The target was a mannose-6-phosphate isomerase-like protein of the cupin superfamily, from Actinomycetes. Its sequence was: MTDVRPATEALRAQPEPFRWDGVDELVYKEHDTTFRGVTRRVLFGAGDGQAVEVRYFEVAPGGWTTLEHHEHTHQVVVLRGSGAALVQDRVVPLQQHDLVFVPAWAWHQFRATGDEPLGFQCIVPLDRDRPMLPDEAEYAALTAAPEVAAFVRR

The site consisted mostly of loops, with some helix and strand residues. The binder was a 126-residue nanobody, which started as: AVQLQASGGGFVQPGGSLRLSCAASGFPFILYAMGWFRQAPGKEREFVSAIYGSPGSTYYADSVKGRFTISRDNSKNTVYLQMNSLRAEDTATYYCARLNYGGYRGYDDPDGYDVWGQGTQVTVSS

On the target, the loops supplied residues such as H69, Q88, D89 and W105, the strands V87, R90 and F101, and the helical part A137, E138, A141 and L142. Numbering runs sequentially along each chain and follows no antibody scheme. All structures and binding effects here were computed, and none was measured. Each mutant was made from the best design so far, the working design, and compared with it.

The binder was first changed by G102M in CDR3, and predicted binding improved. Glycine had made no steady contact, whereas methionine lay against target V87 and R90, and binder Y104 now reached target P103. The added side chain probably covered unused surface. This mutant became the working design.

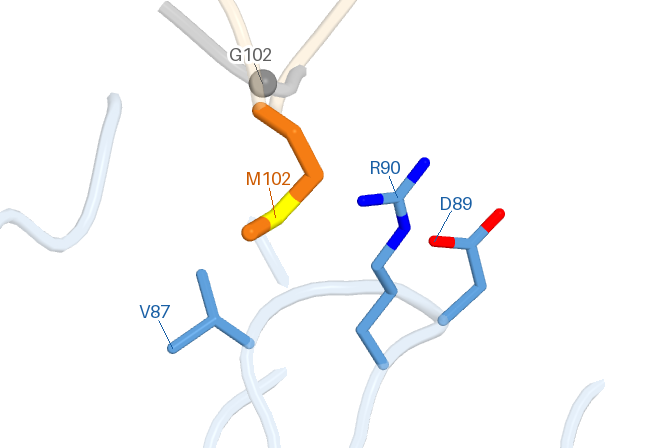
G102M is shown with target V87, D89 and R90, with the old residue in gray, the new in orange and the target's in blue. Throughout, dashed lines are the polar contacts of just the one model drawn; the text goes by what most predictions agree on, which may be fewer bonds.

The S57A mutant, altered in CDR2, was predicted to engage the target about as strongly as the working design. Serine had only grazed target W105 and alanine rested against it, but binder M102 lost target V87. The two effects may have cancelled, and S57 stayed.

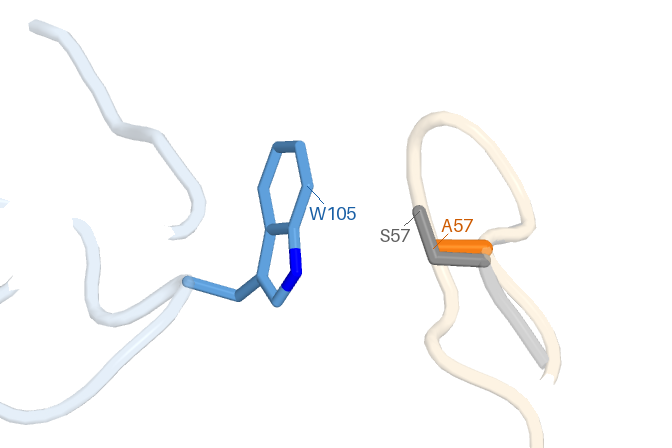
S57A is shown beside target W105.

In the model, Y104H in CDR3 appeared to leave the nanobody worse at binding. Tyrosine had spanned target F101 and P103, while histidine kept only F101, and binder M102 came away from target R90. The smaller, more polar ring was probably a poorer partner for this nonpolar patch. The mutation was dropped.

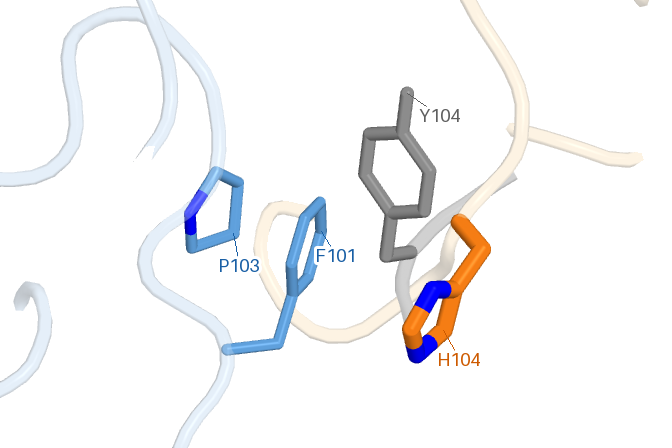
Y104H is shown with target F101 and P103.

I30P, S54I and Y59N were made together, and predicted binding fell sharply. In CDR1, I30 had lain across target A137, E138 and A141, none of which proline held. In CDR2, I54 traded serine's hydrogen bond to target E138 for packing there and a backbone hydrogen bond to target H69, while N59 lost tyrosine's hydrogen bond to target E71. Binder Y101 gained target P103. Lost packing on the helix was a plausible cause, though not an isolated one, and the set was discarded.

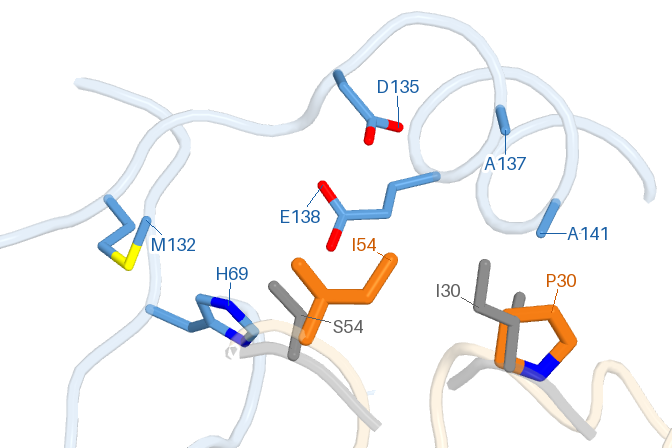
S54I and I30P are shown with target H69, M132, A137, E138 and A141.

The CDR1 mutant Y32G was expected to hold the target about as well as the working design. Tyrosine's hydrogen bond to target D89 disappeared, and binder S57 settled against target W105. A hydrogen bond can be worth little when water can replace it, as may have happened here. Y32 was retained.

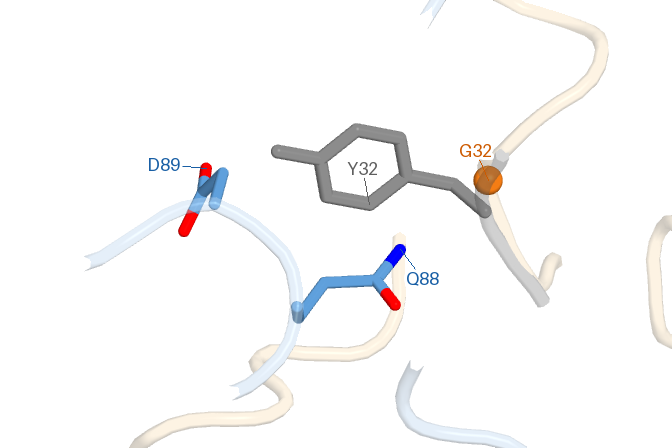
Y32G is shown near target Q88 and D89.

The binder was changed by M34I and Y59N, and what followed was stronger predicted binding. Neither methionine nor isoleucine at CDR1 position 34 steadily touched the target, and N59 again gave up the hydrogen bond to target E71. The contacts did not explain the gain, but that bond was evidently dispensable. Both mutations were carried forward.

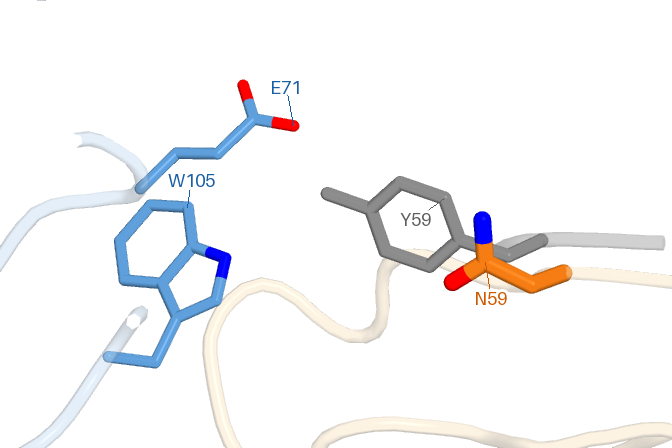
Y59N is shown with target E71 and W105.

In the model, L31T with Y32L left the nanobody far worse at binding. Threonine preserved the backbone hydrogen bond to target Q88 but lost leucine's packing against target A141 and L142, and L32 could not hydrogen-bond to target D89. Since removing the Y32 side chain had been tolerated earlier, suspicion fell on the short, polar threonine facing a nonpolar helix surface, although L32 may have contributed. Neither was kept.

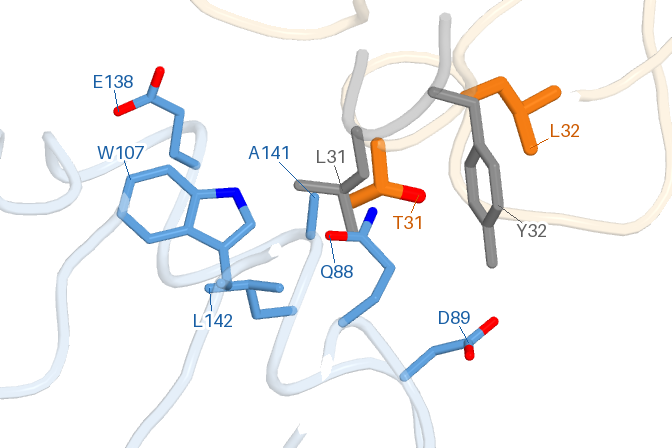
L31T and Y32L are shown with target Q88, D89, A141 and L142.

S57A, made on the updated working design, was predicted to engage the target about as strongly as its parent. Alanine again turned a glancing touch on target W105 into closer packing, apparently too small a change to matter. Serine remained.

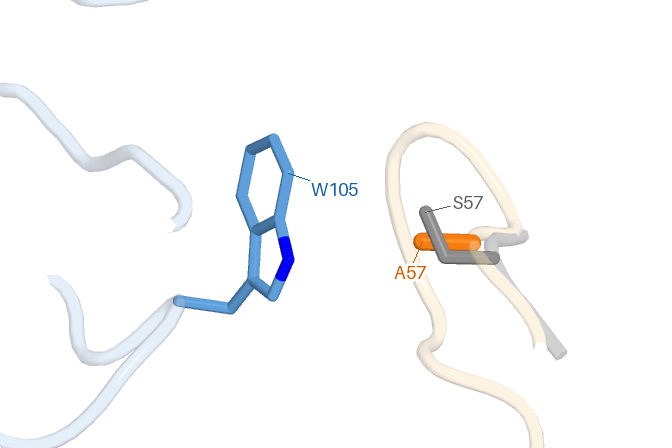
S57A is shown next to target W105.

The binder was changed by S54P, M102A and Y104P, and computed binding improved. P54 exchanged the hydrogen bond to target E138 for a backbone one to target H69. A102 left target V87 and only brushed R90, and P104 kept target F101 without P103. Meanwhile binder N100 gained a backbone hydrogen bond to target R90. Proline restricts a loop's motion, so better-positioned backbones may have outweighed the lost packing, but no single mutation could be credited. All three entered the working design.

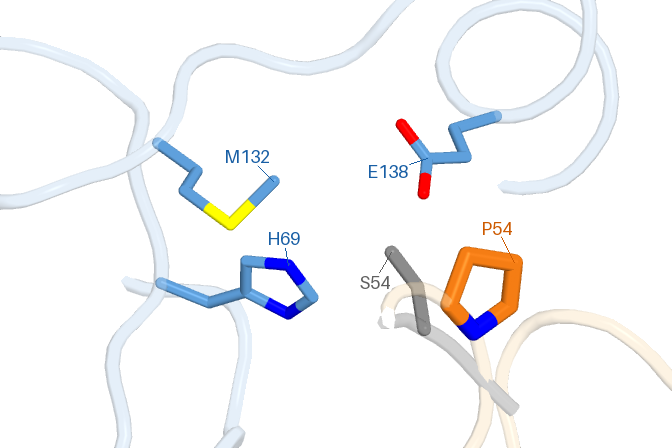
S54P is shown with target H69, M132 and E138.

In the model, L31I, Y52K and G103T together made binding far worse. L31 had contacted target Q88, E138, A141 and L142, Y52 had leaned on target W105, and G103 had skimmed target F101 and P103. The mutant could not be placed reliably on the target, so its contacts were unknown. A charge replacing an aromatic ring, or branching close to the backbone, might have spoiled the fit. The working design stood.

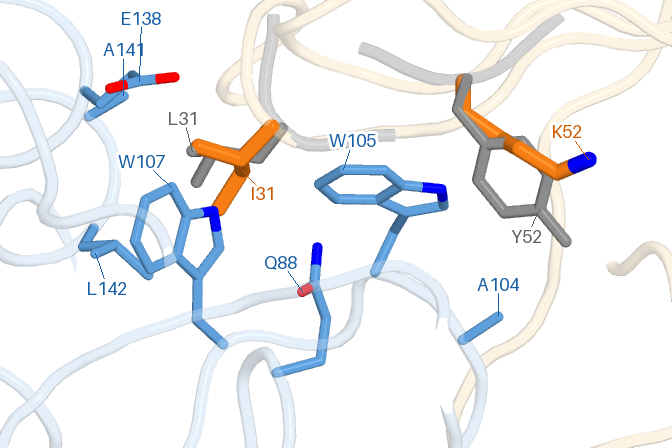
L31I and Y52K are shown with target Q88, W105, E138, A141 and L142.

The mutant carrying P55V, N100E and P104W was predicted to engage the target much less strongly. V55 lost proline's packing against target W105 and M132. E100 lost the backbone hydrogen bond to target R90 and, despite its opposite charge, formed no steady pairing with it. W104 added target P103 to F101. Elsewhere, binder P54 lost its bond to target H69, P54 and S57 made new contacts with target W105, and A102 closed on target R90. These gains apparently could not replace the original arrangement, and the mutant was set aside.

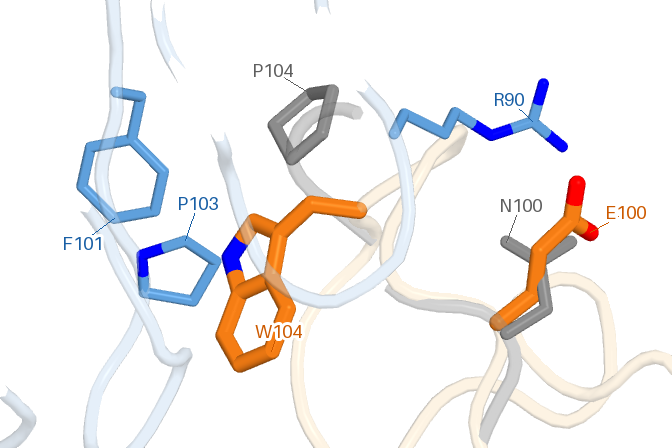
P104W and N100E are shown with target R90, F101 and P103, with the old binder laid onto the new pose.

The binder was changed by Y101L in CDR3, and predicted binding weakened. Tyrosine had touched target Q88 and A106, whereas leucine reached only Q88, and the bond from binder N100 to target R90 vanished. The longer aromatic side chain probably bridged two target loops and steadied its neighbour. Y101 stayed.

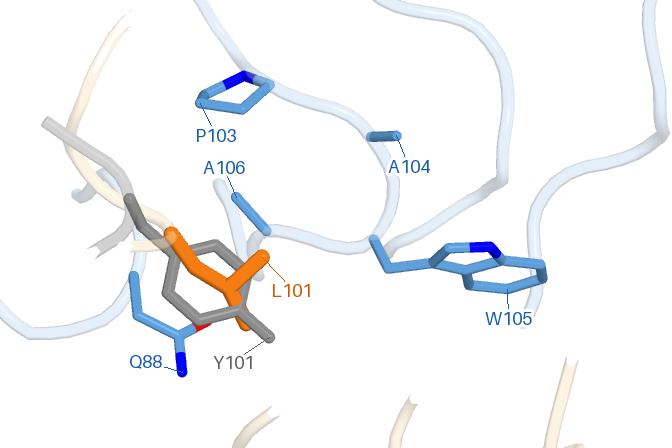
Y101L is shown with target Q88, W105 and A106.

In the model, Y52A in CDR2 appeared to leave the nanobody much worse at binding. Both residues touched target W105, so the partners alone did not explain the drop. A methyl group, however, would likely cover far less of a tryptophan than an aromatic ring does. The mutation was rejected.

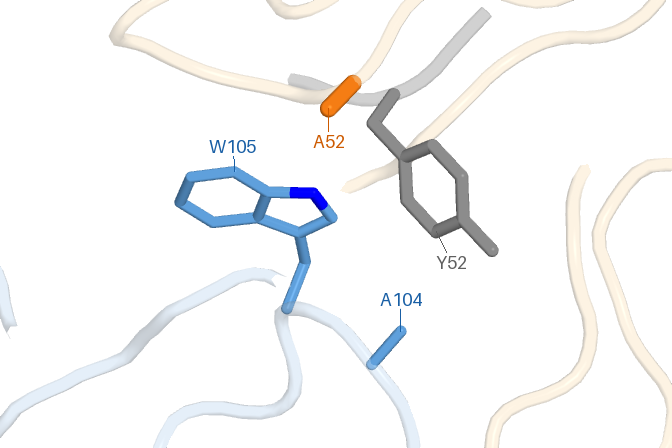
Y52A is shown with target A104 and W105.

The Y52R mutant was expected to bind far less strongly than the working design. Arginine still lay against target W105, which binder Y101 now also touched, but binder P54 lost its backbone bond to target H69. Taken with alanine, this suggested that the position needed a neutral aromatic ring more than mere bulk. Y52 was kept.

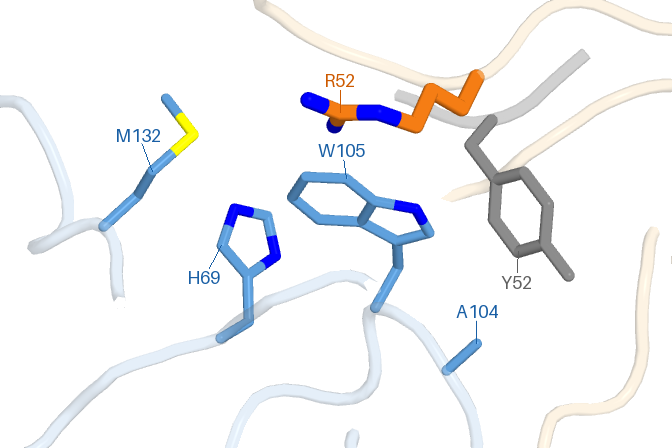
Y52R is shown with target H69, A104, W105 and M132.

P54S, L99P and P104Y were introduced together, and a large loss of predicted binding followed. S54 hydrogen-bonded to both target H69 and E138, Y104 met target P103 instead of F101, and binder L31 gained target W107. Position 99 had no steady contact before or after, yet neighbouring N100 lost its bond to target R90. Proline at 99 may have distorted CDR3, since the other two residues had served in earlier working designs, but it was not tested alone. None was adopted.

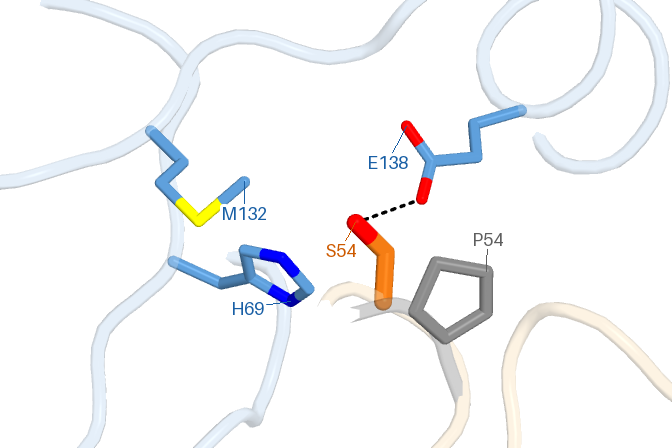
P54S is shown with target H69, M132 and E138.

In the model, P28D, A102G and P104G left binding far weaker. In CDR1, D28 touched target A141 as proline had, but brought a charge to a nonpolar residue. G102 had no steady contact, G104 scarcely reached target F101, and binder N100 lost its bond to target R90. The charge, a CDR3 loosened by two glycines, or both could have been responsible. The working design was unchanged.

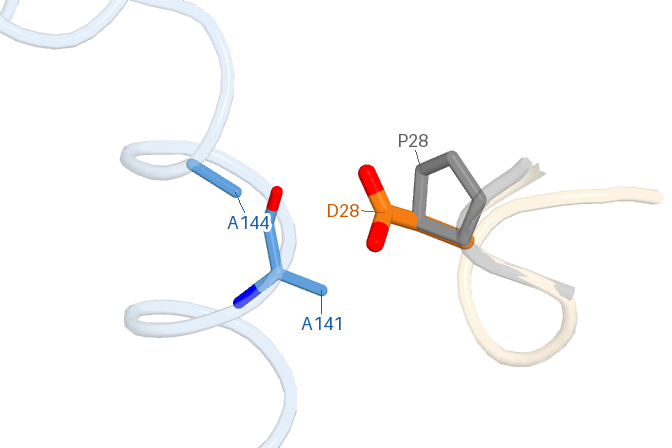
P28D is shown with target A141 and A144.

The Y32N mutant was predicted to engage the target far less strongly than the working design. Asparagine lost the hydrogen bond to target D89 and only grazed Q88, and binder N100 parted from target R90. Glycine had lost the D89 bond harmlessly in an earlier design, so that loss alone was an unlikely explanation. Y32 may have come to support the newer CDR3 arrangement, or asparagine itself may have disturbed it. Tyrosine stayed.

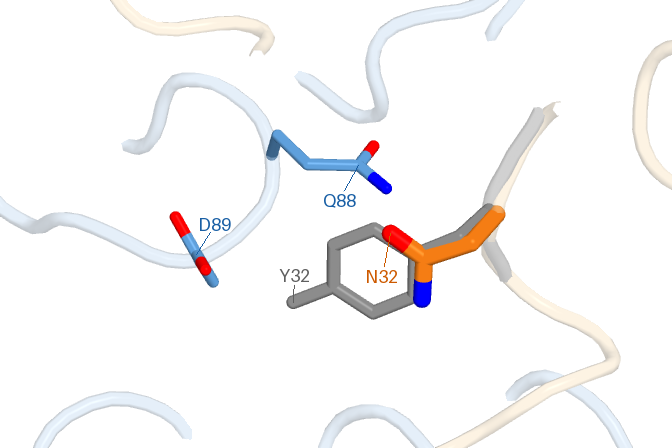
Y32N is shown with target Q88 and D89.

The best design overall was the one formed by adding S54P, M102A and Y104P. It differed from the start by M34I, S54P, Y59N, G102A and Y104P, had a confidently modelled interface, and was predicted to bind far better. Its sequence was: AVQLQASGGGFVQPGGSLRLSCAASGFPFILYAIGWFRQAPGKEREFVSAIYGPPGSTNYADSVKGRFTISRDNSKNTVYLQMNSLRAEDTATYYCARLNYAGPRGYDDPDGYDVWGQGTQVTVSS

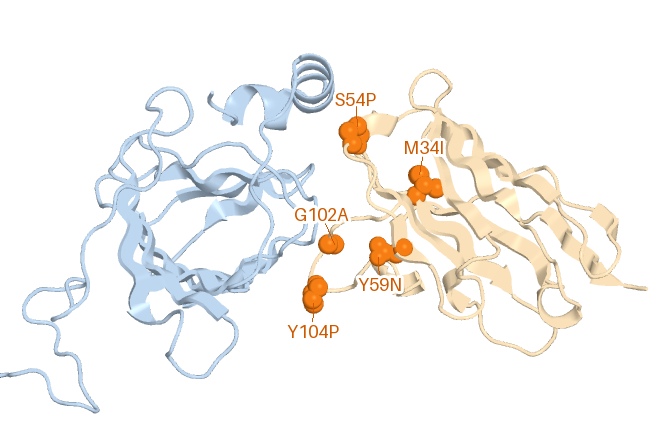
The final complex is shown with the target in pale blue, the binder in pale orange and the side chains that differ from the start as orange spheres.

The predictions favored a binder that met the target's helix with nonpolar CDR1 side chains: P28, I30 and L31 around target A141. In CDR2 they favored aromatic Y52 against target W105, with P55 alongside, and in CDR3 they favored Y101 spanning target Q88 and A106. The two tyrosines were supported by single mutations, the others only by combined ones. Backbone hydrogen bonds from binder L31, P54 and N100 to target Q88, H69 and R90, respectively, completed the interface, along with a tyrosine or proline at 104 against target F101.

Binder position 57 accepted serine or alanine, 59 did not need tyrosine, and 102 carried methionine or alanine depending on its neighbours. The predictions disfavored small or charged residues at 52, leucine at 101, histidine at 104 and asparagine at 32. They also disfavored combinations that stripped packing from the target's helix or were likely to kink or loosen CDR3.